# Designing a minibinder for a putative Anaerofustis nuclease

The starting design is a helical minibinder of 82 residues, with no reliably predicted way of sitting on its target. That target is a putative pre-16S rRNA nuclease from Anaerofustis, or possibly one domain of it. All structures and outcomes here are computed, and none has been checked by experiment.

Target sequence: MKKRILALDYGDSRIGVAVSDALHITAQGICVIKRTKNIEEDIEKIKKYIKEYDTGLVILGHPLNLSGERGTRALVTEEFCDILKEKIDIPVELWDERLSTKEAERALEAGGVNWRKKREVIDMMAAQIILSSYLDYNNNLGGF

Starting design: PDRDERILRLLIRMRKEAAAKRNNAQFQAYILEDDDSGDAVVLRAIYLGIYDGMTALHDRLSEAIVYYMPRVAANRARRAAQ

Predicted starting complex, target first:
């Protein structure tokens, strides 16, 4: 069984988190980390999930503009990626997430609506979509 | 592809479908968690049931995939040696 892959959707106030299975076939959203003023505290929470899920790789969503250009959010995420790489001892890779939030919003169906909980689900689902996209791409390269 | 490979591809597809249904049920149950209306309580119970069922199916499909993966690899190695 392989070490798992953890995906992060790094937003302005929240970080969506998803994890792969040990076969690297499926993704599951697991939590939302509420960001603090202290980036070290946020990274310690990420390190806790890395250890809990026996993680060998972190995928960080790269929020390019729809045109593929690097906007303000992409630059902020790249800075976070650099800091995260310094603080953890496993690889961190950026992965294109241009449509992940819109896809998550479309996938959410009507049902009891708590807008705060719905937003957390959207963030978790976006991280799951990022990770699923990565897994599908690599599995296509791996011959499945 | 041989018969074992066709079975393995089907198992992988079914496992992805089970995971998708499991994940959706998890999210829907989470949205409903604090809603005490009778309808929400019933609907959440249904989603938790779906979650449990799809998790069990996902796990059984994983066991089957582990069984078929080495068989497919061995079959491919034999064909490459011919």
């Amino acid at each position: 069984m392989k070490k798992r892959i953890l995906a992060l959707d790094y937003g302005d106030s929240r970080i969506g988190v998803a994890v792969s299975d040990a076969l690297h076939i499926t993704a599951q959203g697991i939590c939302v980390i509420k960001r603090t003023k202290n980036i070290e505290e946020d990274i310690e929470k990420i390190k806790k999930y890395i250890k809990e899920y026996d993680t060998g790789l972190v995928i960080l969503g790269h929020p390019l503009n729809l045109s593929g250009e690097r906007g303000t959010r992409a630059l902020v995420t790249e800075e976070f990626c650099d800091i995260l790489k310094e603080k953890i001892d496993i690889p961190v890779e950026l992965w294109d997430e241009r449509l992940s939030t819109k896809e998550a919003e479309r996938a959410l169906e009507a049902g009891g609506v708590n807008w705060r909980k719905k937003r957390e689900v959207i963030d978790m689902m976006a991280a799951q979509i990022i990770l699923s996209s990565y897994l599908d791409y690599n599995n296509n390269l791996g011959g499945f | 592809p041989d018969r074992d490979e066709r079975i393995l591809r089907l198992l992988i597809r079914m496992r992805k479908e089970a995971a998708a249904k499991r994940n959706n049920a998890q999210f829907q149950a989470y949205i409903l968690e604090d809603d005490d209306s009778g309808d929400a309580v019933v609907l959440r119970a249904i989603y938790l049931g779906i979650y449990d069922g799809m998790t069990a199916l996902h796990d059984r499909l994983s066991e089957a995939i582990v069984y078929y993966m080495p068989r497919v690899a061995a079959n491919r190695a034999r064909r490459a040696a011919q």

Each step changes the binder and is compared with the parent sequence, meaning the best design so far.

## The later turns of binder helix 1

Q: What happens when Asn23 to Leu is combined with Ile31 to Glu?

A: The pair is predicted to impair binding. One change removes a polar amide and the other adds a charge, but neither design docks convincingly, so contacts cannot explain the loss. The parent sequence stays.

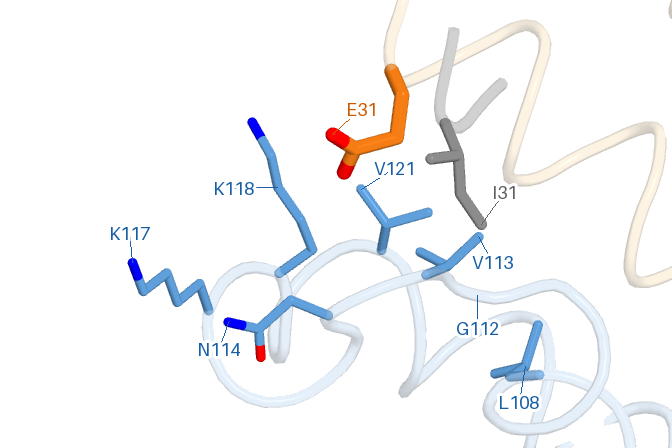
Ile31 to Glu near target Val113, Lys118 and Val121, with the old side chain gray, the new one orange and target residues blue. Each close-up shows one of several predicted models, with close polar atoms joined by dashes; the description keeps to bonds found in a majority of the models.

Q: What does Phe27 to Arg do?

A: The modelled interaction gets weaker, and Phe27 stays. An aromatic ring gives way to a flexible, charged side chain, with the binder's placement still uncertain.

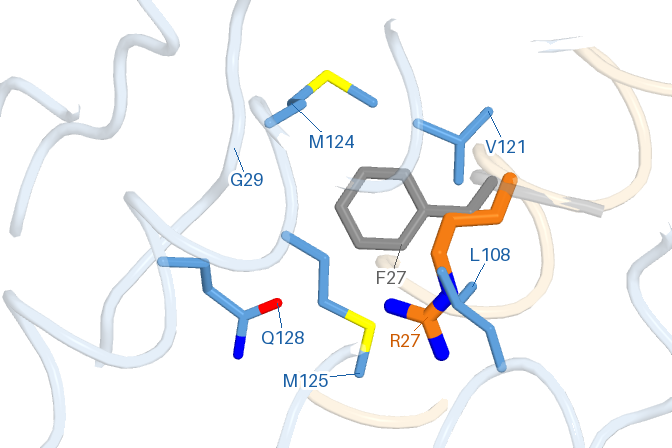
Phe27 to Arg near target Leu108, Val121, Met124 and Met125.

Q: How does Ile31 to Ser fare with Arg76 to His, in helix 2?

A: Predicted binding is about the same, and neither change is kept. Both shorten a side chain, and no dependable binding mode appears.

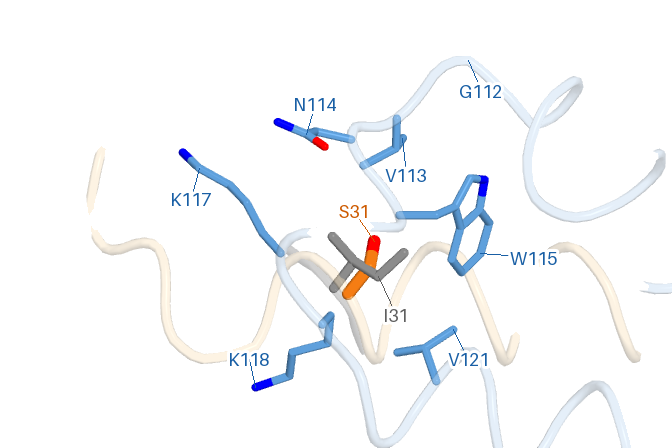
Ile31 to Ser near target Val113, Lys118 and Val121.

Q: What about Arg22 to Lys with Phe27 to Leu?

A: The calculation disfavors the pair, so it is dropped. Position 22 stays positive and position 27 hydrophobic, but there are no trustworthy contacts to interpret.

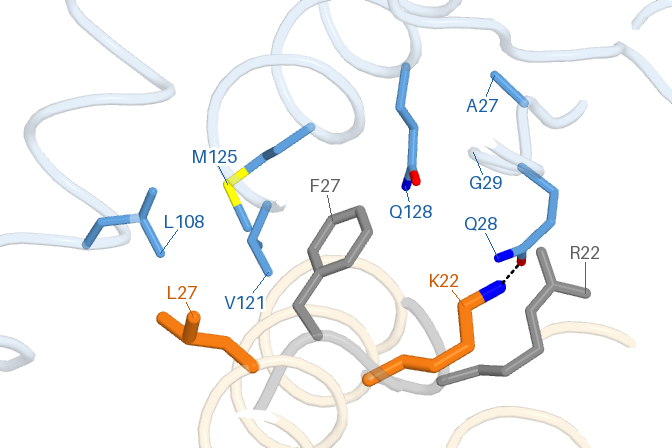
Arg22 to Lys and Phe27 to Leu near target Gln28, Val121 and Met125.

Q: What is the effect of Ala19 to Tyr?

A: This variant is expected to be a weaker binder, and Ala19 remains. The side chain is much larger, though the docking is too uncertain to blame crowding.

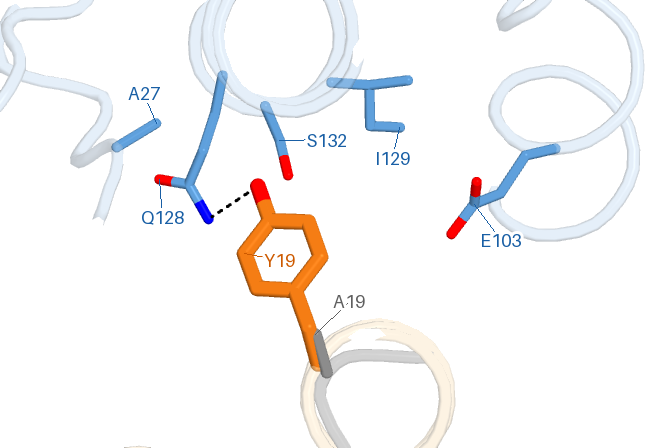
Ala19 to Tyr near target Ala27, Gln128 and Ile129, with the old binder laid onto the new pose.

Q: And Gln26 to Thr?

A: The change is computed to be unfavorable and is discarded. Threonine is shorter and generally less suited to helices, but the unsettled placement leaves the cause open.

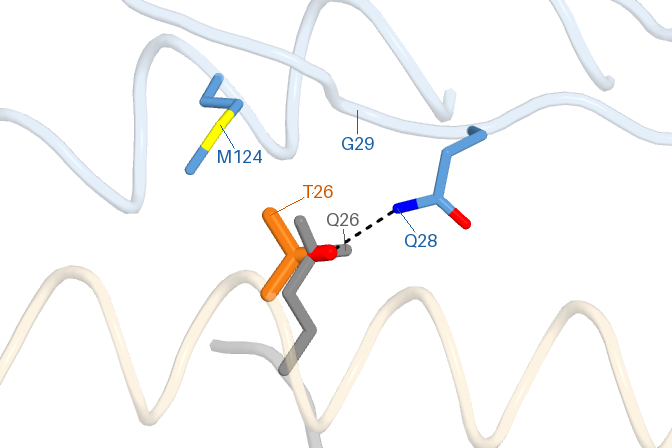
Gln26 to Thr near target Gln28, Gly29 and Met124.

## The binder's N-terminus and both helices

Q: What follows from Pro1 to Met with Phe27 to Tyr?

A: The modelled interaction gets far stronger, and this becomes the parent sequence. The binder now has a well-defined position. Its Tyr27 lies against target Leu108, Val113, Val121, Met124, Met125 and Gln128, and hydrogen bonds to Gln128. A ring with a hydroxyl tip plausibly suits this hydrophobic patch with a polar edge. Binder Met1, in the terminal loop, makes no lasting contact, so tyrosine is the likelier cause, although neither change is tested alone.

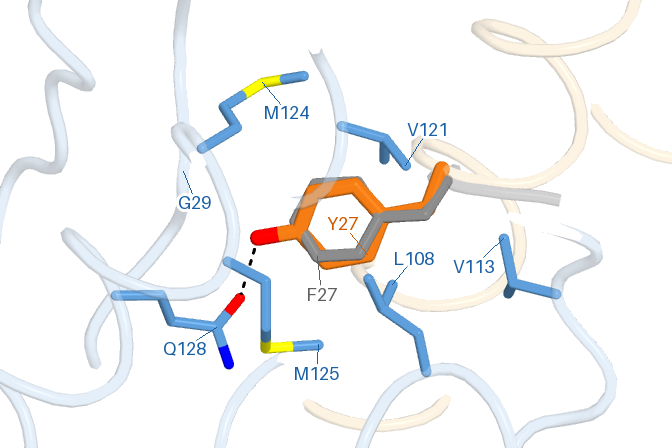
Phe27 to Tyr among target Leu108, Val121, Met124, Met125 and Gln128.

Q: What does Met54 to Glu do in helix 2?

A: It is predicted to improve binding and is carried forward. Neither side chain touches the target consistently, so contacts do not account for the gain.

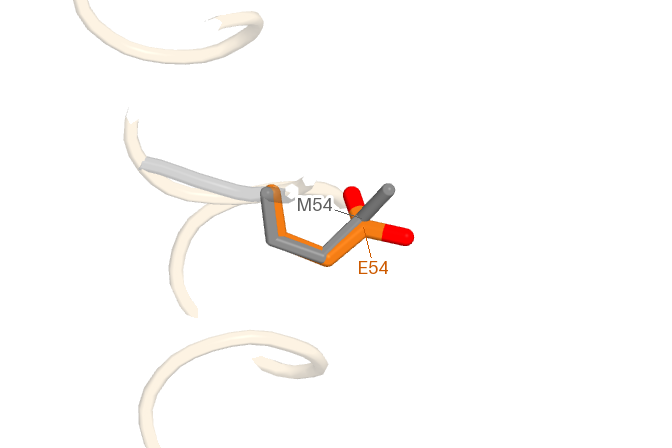
Met54 to Glu, with no target residue close enough to be drawn.

## Along the face of binder helix 1

Q: How do Arg15 to Leu and Tyr30 to Arg fare together?

A: The calculation favors them, and both join the parent sequence. Binder position 15 trades a salt bridge with target Asp21 for packing against target Ile25 and Thr26, a loop surface that seems to suit leucine. Position 30 gives up packing on target Lys118, Glu120 and Val121, keeps Met124, and gains a hydrogen bond to the backbone of target Ile30.

Other contacts shift too. Binder Ile12 reaches target Ile25, binder Arg22 replaces Gln26 in bonding to target Gln28, and binder Asn23 switches its hydrogen bond from target Gln128 to the Gly29 backbone. Neither change can take sole credit.

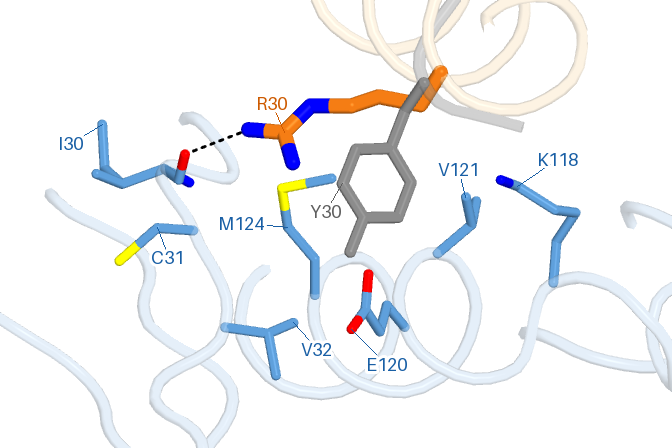
Tyr30 to Arg near target Ile30, Lys118, Val121 and Met124.

Q: What comes of Tyr27 to Leu with Tyr51 to Gln?

A: The modelled interaction is essentially unchanged, and both tyrosines stay. Binder Leu27 packs on target Leu108 and Val121 but lacks the methionine contacts and the bond to Gln128. In helix 2, binder Gln51 only grazes target Gln28, to which Tyr51 hydrogen bonds in the parent sequence. Binder Gln26 picks up a bond to that residue, perhaps compensating. Neither tyrosine hydroxyl appears essential in this background.

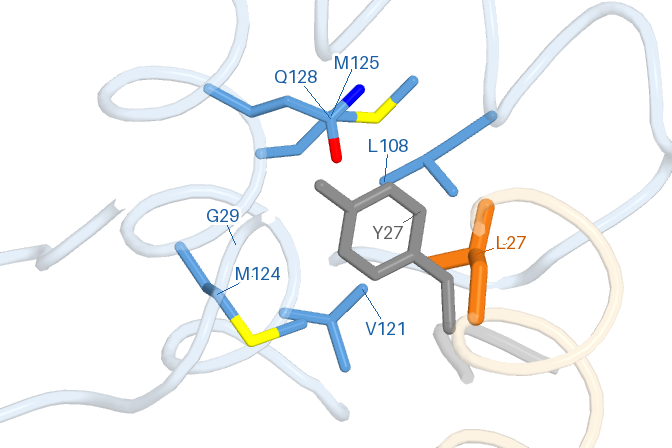
Tyr27 to Leu near target Leu108, Val121, Met124 and Gln128.

Q: What if Glu5 to Lys accompanies Arg30 to Tyr?

A: The pair is computed to be roughly neutral and is not adopted. Binder position 5 has no persistent contact either way. Tyr30 gives up the backbone bond and again packs on target Lys118, Glu120 and Val121 as well as Met124. This suggests that Leu15 contributes more than Arg30 to their joint gain, though Lys5 clouds the comparison.

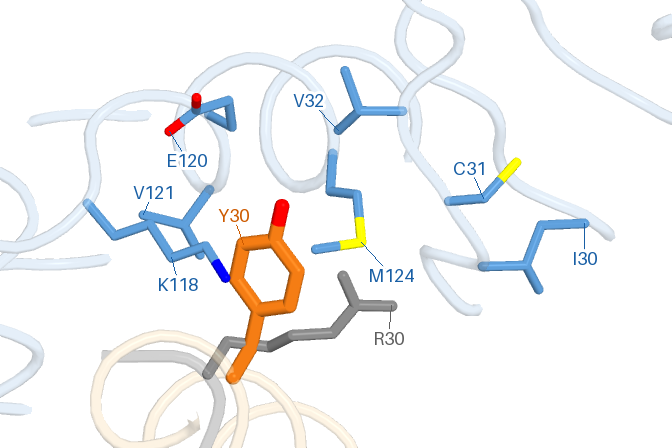
Arg30 to Tyr near target Ile30, Lys118, Glu120 and Met124.

Q: What do Leu8 to Met and Ile31 to Met do?

A: Predicted binding hardly moves, and the parent sequence stands. Binder position 8 still rests on target Phe144, and position 31 on target Val113, Lys118 and Val121. Both sites seem to accept hydrophobic side chains of different shapes.

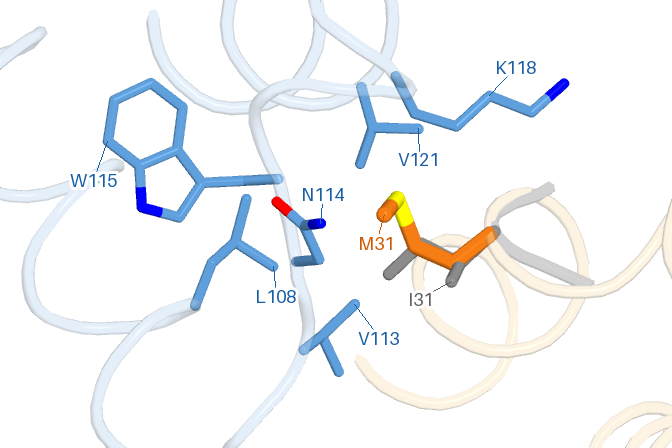
Ile31 to Met near target Val113, Lys118 and Val121.

Q: How about Ala19 to Gln with Gln26 to Leu?

A: The calculation shows no real preference, so neither is kept. Binder Gln19 retains alanine's contact with target Thr26 and adds hydrogen bonds to the target's Ala27 backbone and Gln28. Binder Leu26 still packs on target Met124, but its nonpolar side chain cannot replace the bond to the Gly29 backbone. Gain and loss may cancel.

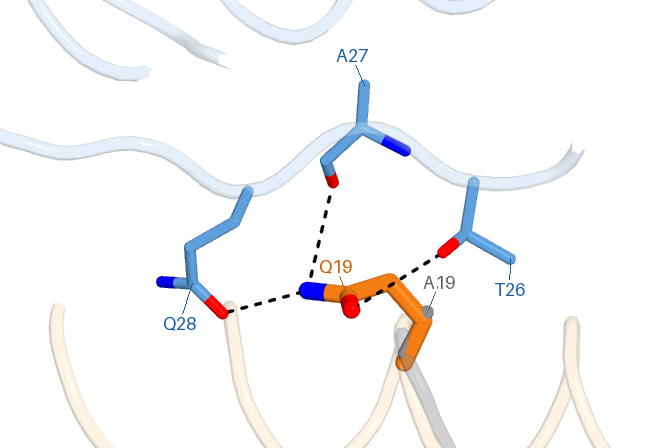
Ala19 to Gln beside target Thr26, Ala27 and Gln28.

## Binder residues facing target Asp21 to Gly29

Q: What is the result of Leu15 to Glu with Lys16 to Leu?

A: This design is expected to be a far weaker binder and is set aside. In the parent sequence both positions pack on target Ile25, and Leu15 also on target Thr26. The variant no longer docks reliably. A negative charge against this nonpolar surface, close to target Asp21, is a plausible cause, but losing Lys16 may also matter.

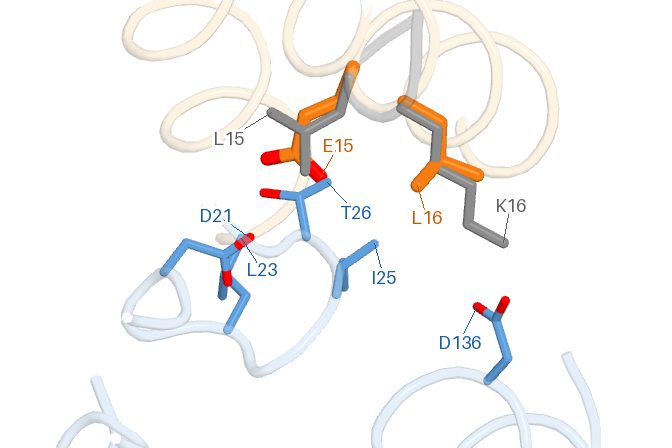
Leu15 to Glu and Lys16 to Leu near target Asp21, Ile25 and Thr26, with the variant laid onto the parent's pose.

Q: What happens with Arg9 to Gln and Arg22 to Trp?

A: The modelled interaction gets weaker, so both arginines stay. Binder position 9 only brushes the target's C-terminus before and after. Binder Trp22 still packs on target Gln28 but loses arginine's hydrogen bond to it. That loss could matter, as could the removal of two positive charges.

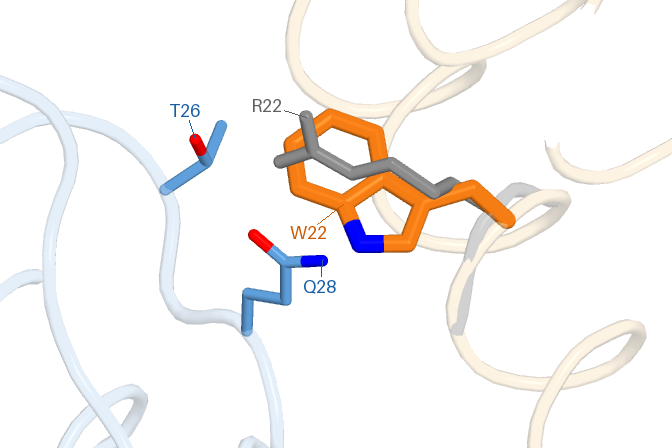
Arg22 to Trp beside target Thr26 and Gln28.

Q: What does Asn23 to Lys do?

A: It is predicted to impair binding severely, and Asn23 is retained. Binder Lys23 still packs on target Gln128, but the hydrogen bonds to the backbone of target Ala27 and Gly29 disappear, as does binder Arg22's bond to target Gln28. A short amide can both donate and accept hydrogen bonds, which probably suits this strand better than lysine's long, charged side chain.

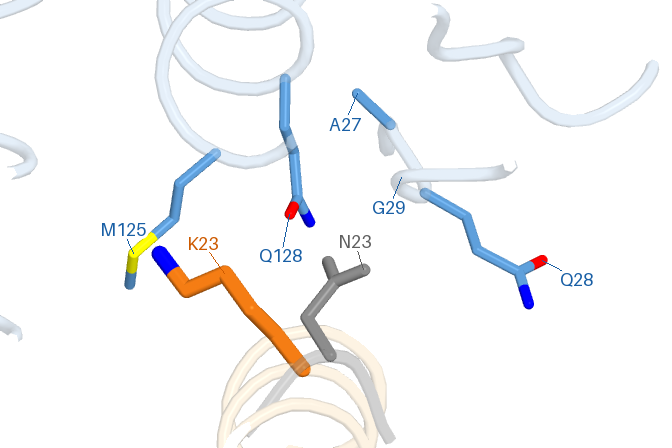
Asn23 to Lys near target Ala27, Gln28, Gly29 and Gln128.

## What this target wants from a binder

The best design carries Pro1 to Met, Arg15 to Leu, Phe27 to Tyr, Tyr30 to Arg and Met54 to Glu. It has a confidently modelled interface and is expected to be a far stronger binder than the start.

Best design: MDRDERILRLLIRMLKEAAAKRNNAQYQARILEDDDSGDAVVLRAIYLGIYDGETALHDRLSEAIVYYMPRVAANRARRAAQ

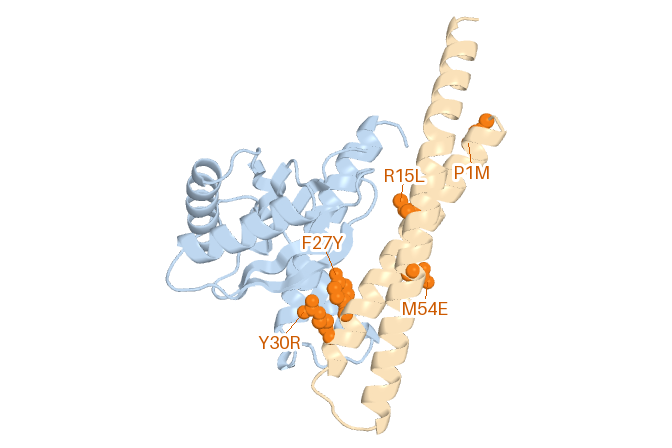
The whole final complex, with the target pale blue, the binder pale orange and side chains that differ from the start as orange spheres.

The predictions favor a helix that joins two hydrophobic patches through a polar middle. At one end, binder Tyr27 and Ile31 cover the patch around target Val121, with leucine tolerated at 27 and methionine at 31 in paired changes. Nearby, binder Glu33 and Asp34 form salt bridges with target Lys118, and position 30 accepts arginine or tyrosine. At the other end, binder Ile12, Leu15 and Lys16 pack on target Ile25, while binder Leu8 meets target Phe144. Helix 2 adds support through Tyr51, His58, Ile65 and Arg76, and glutamate is favored over methionine at 54 for reasons the contacts do not show.

In the middle, the predictions favor hydrogen bonds to the target strand from Ala27 to Gly29, with asparagine at binder position 23 and probably arginine at 22. The clearest thing to avoid is lysine at 23. The calculation also disfavors Glu15 with Leu16, Trp22 with Gln9 and, in the starting design, arginine at 27, tyrosine at 19 and threonine at 26.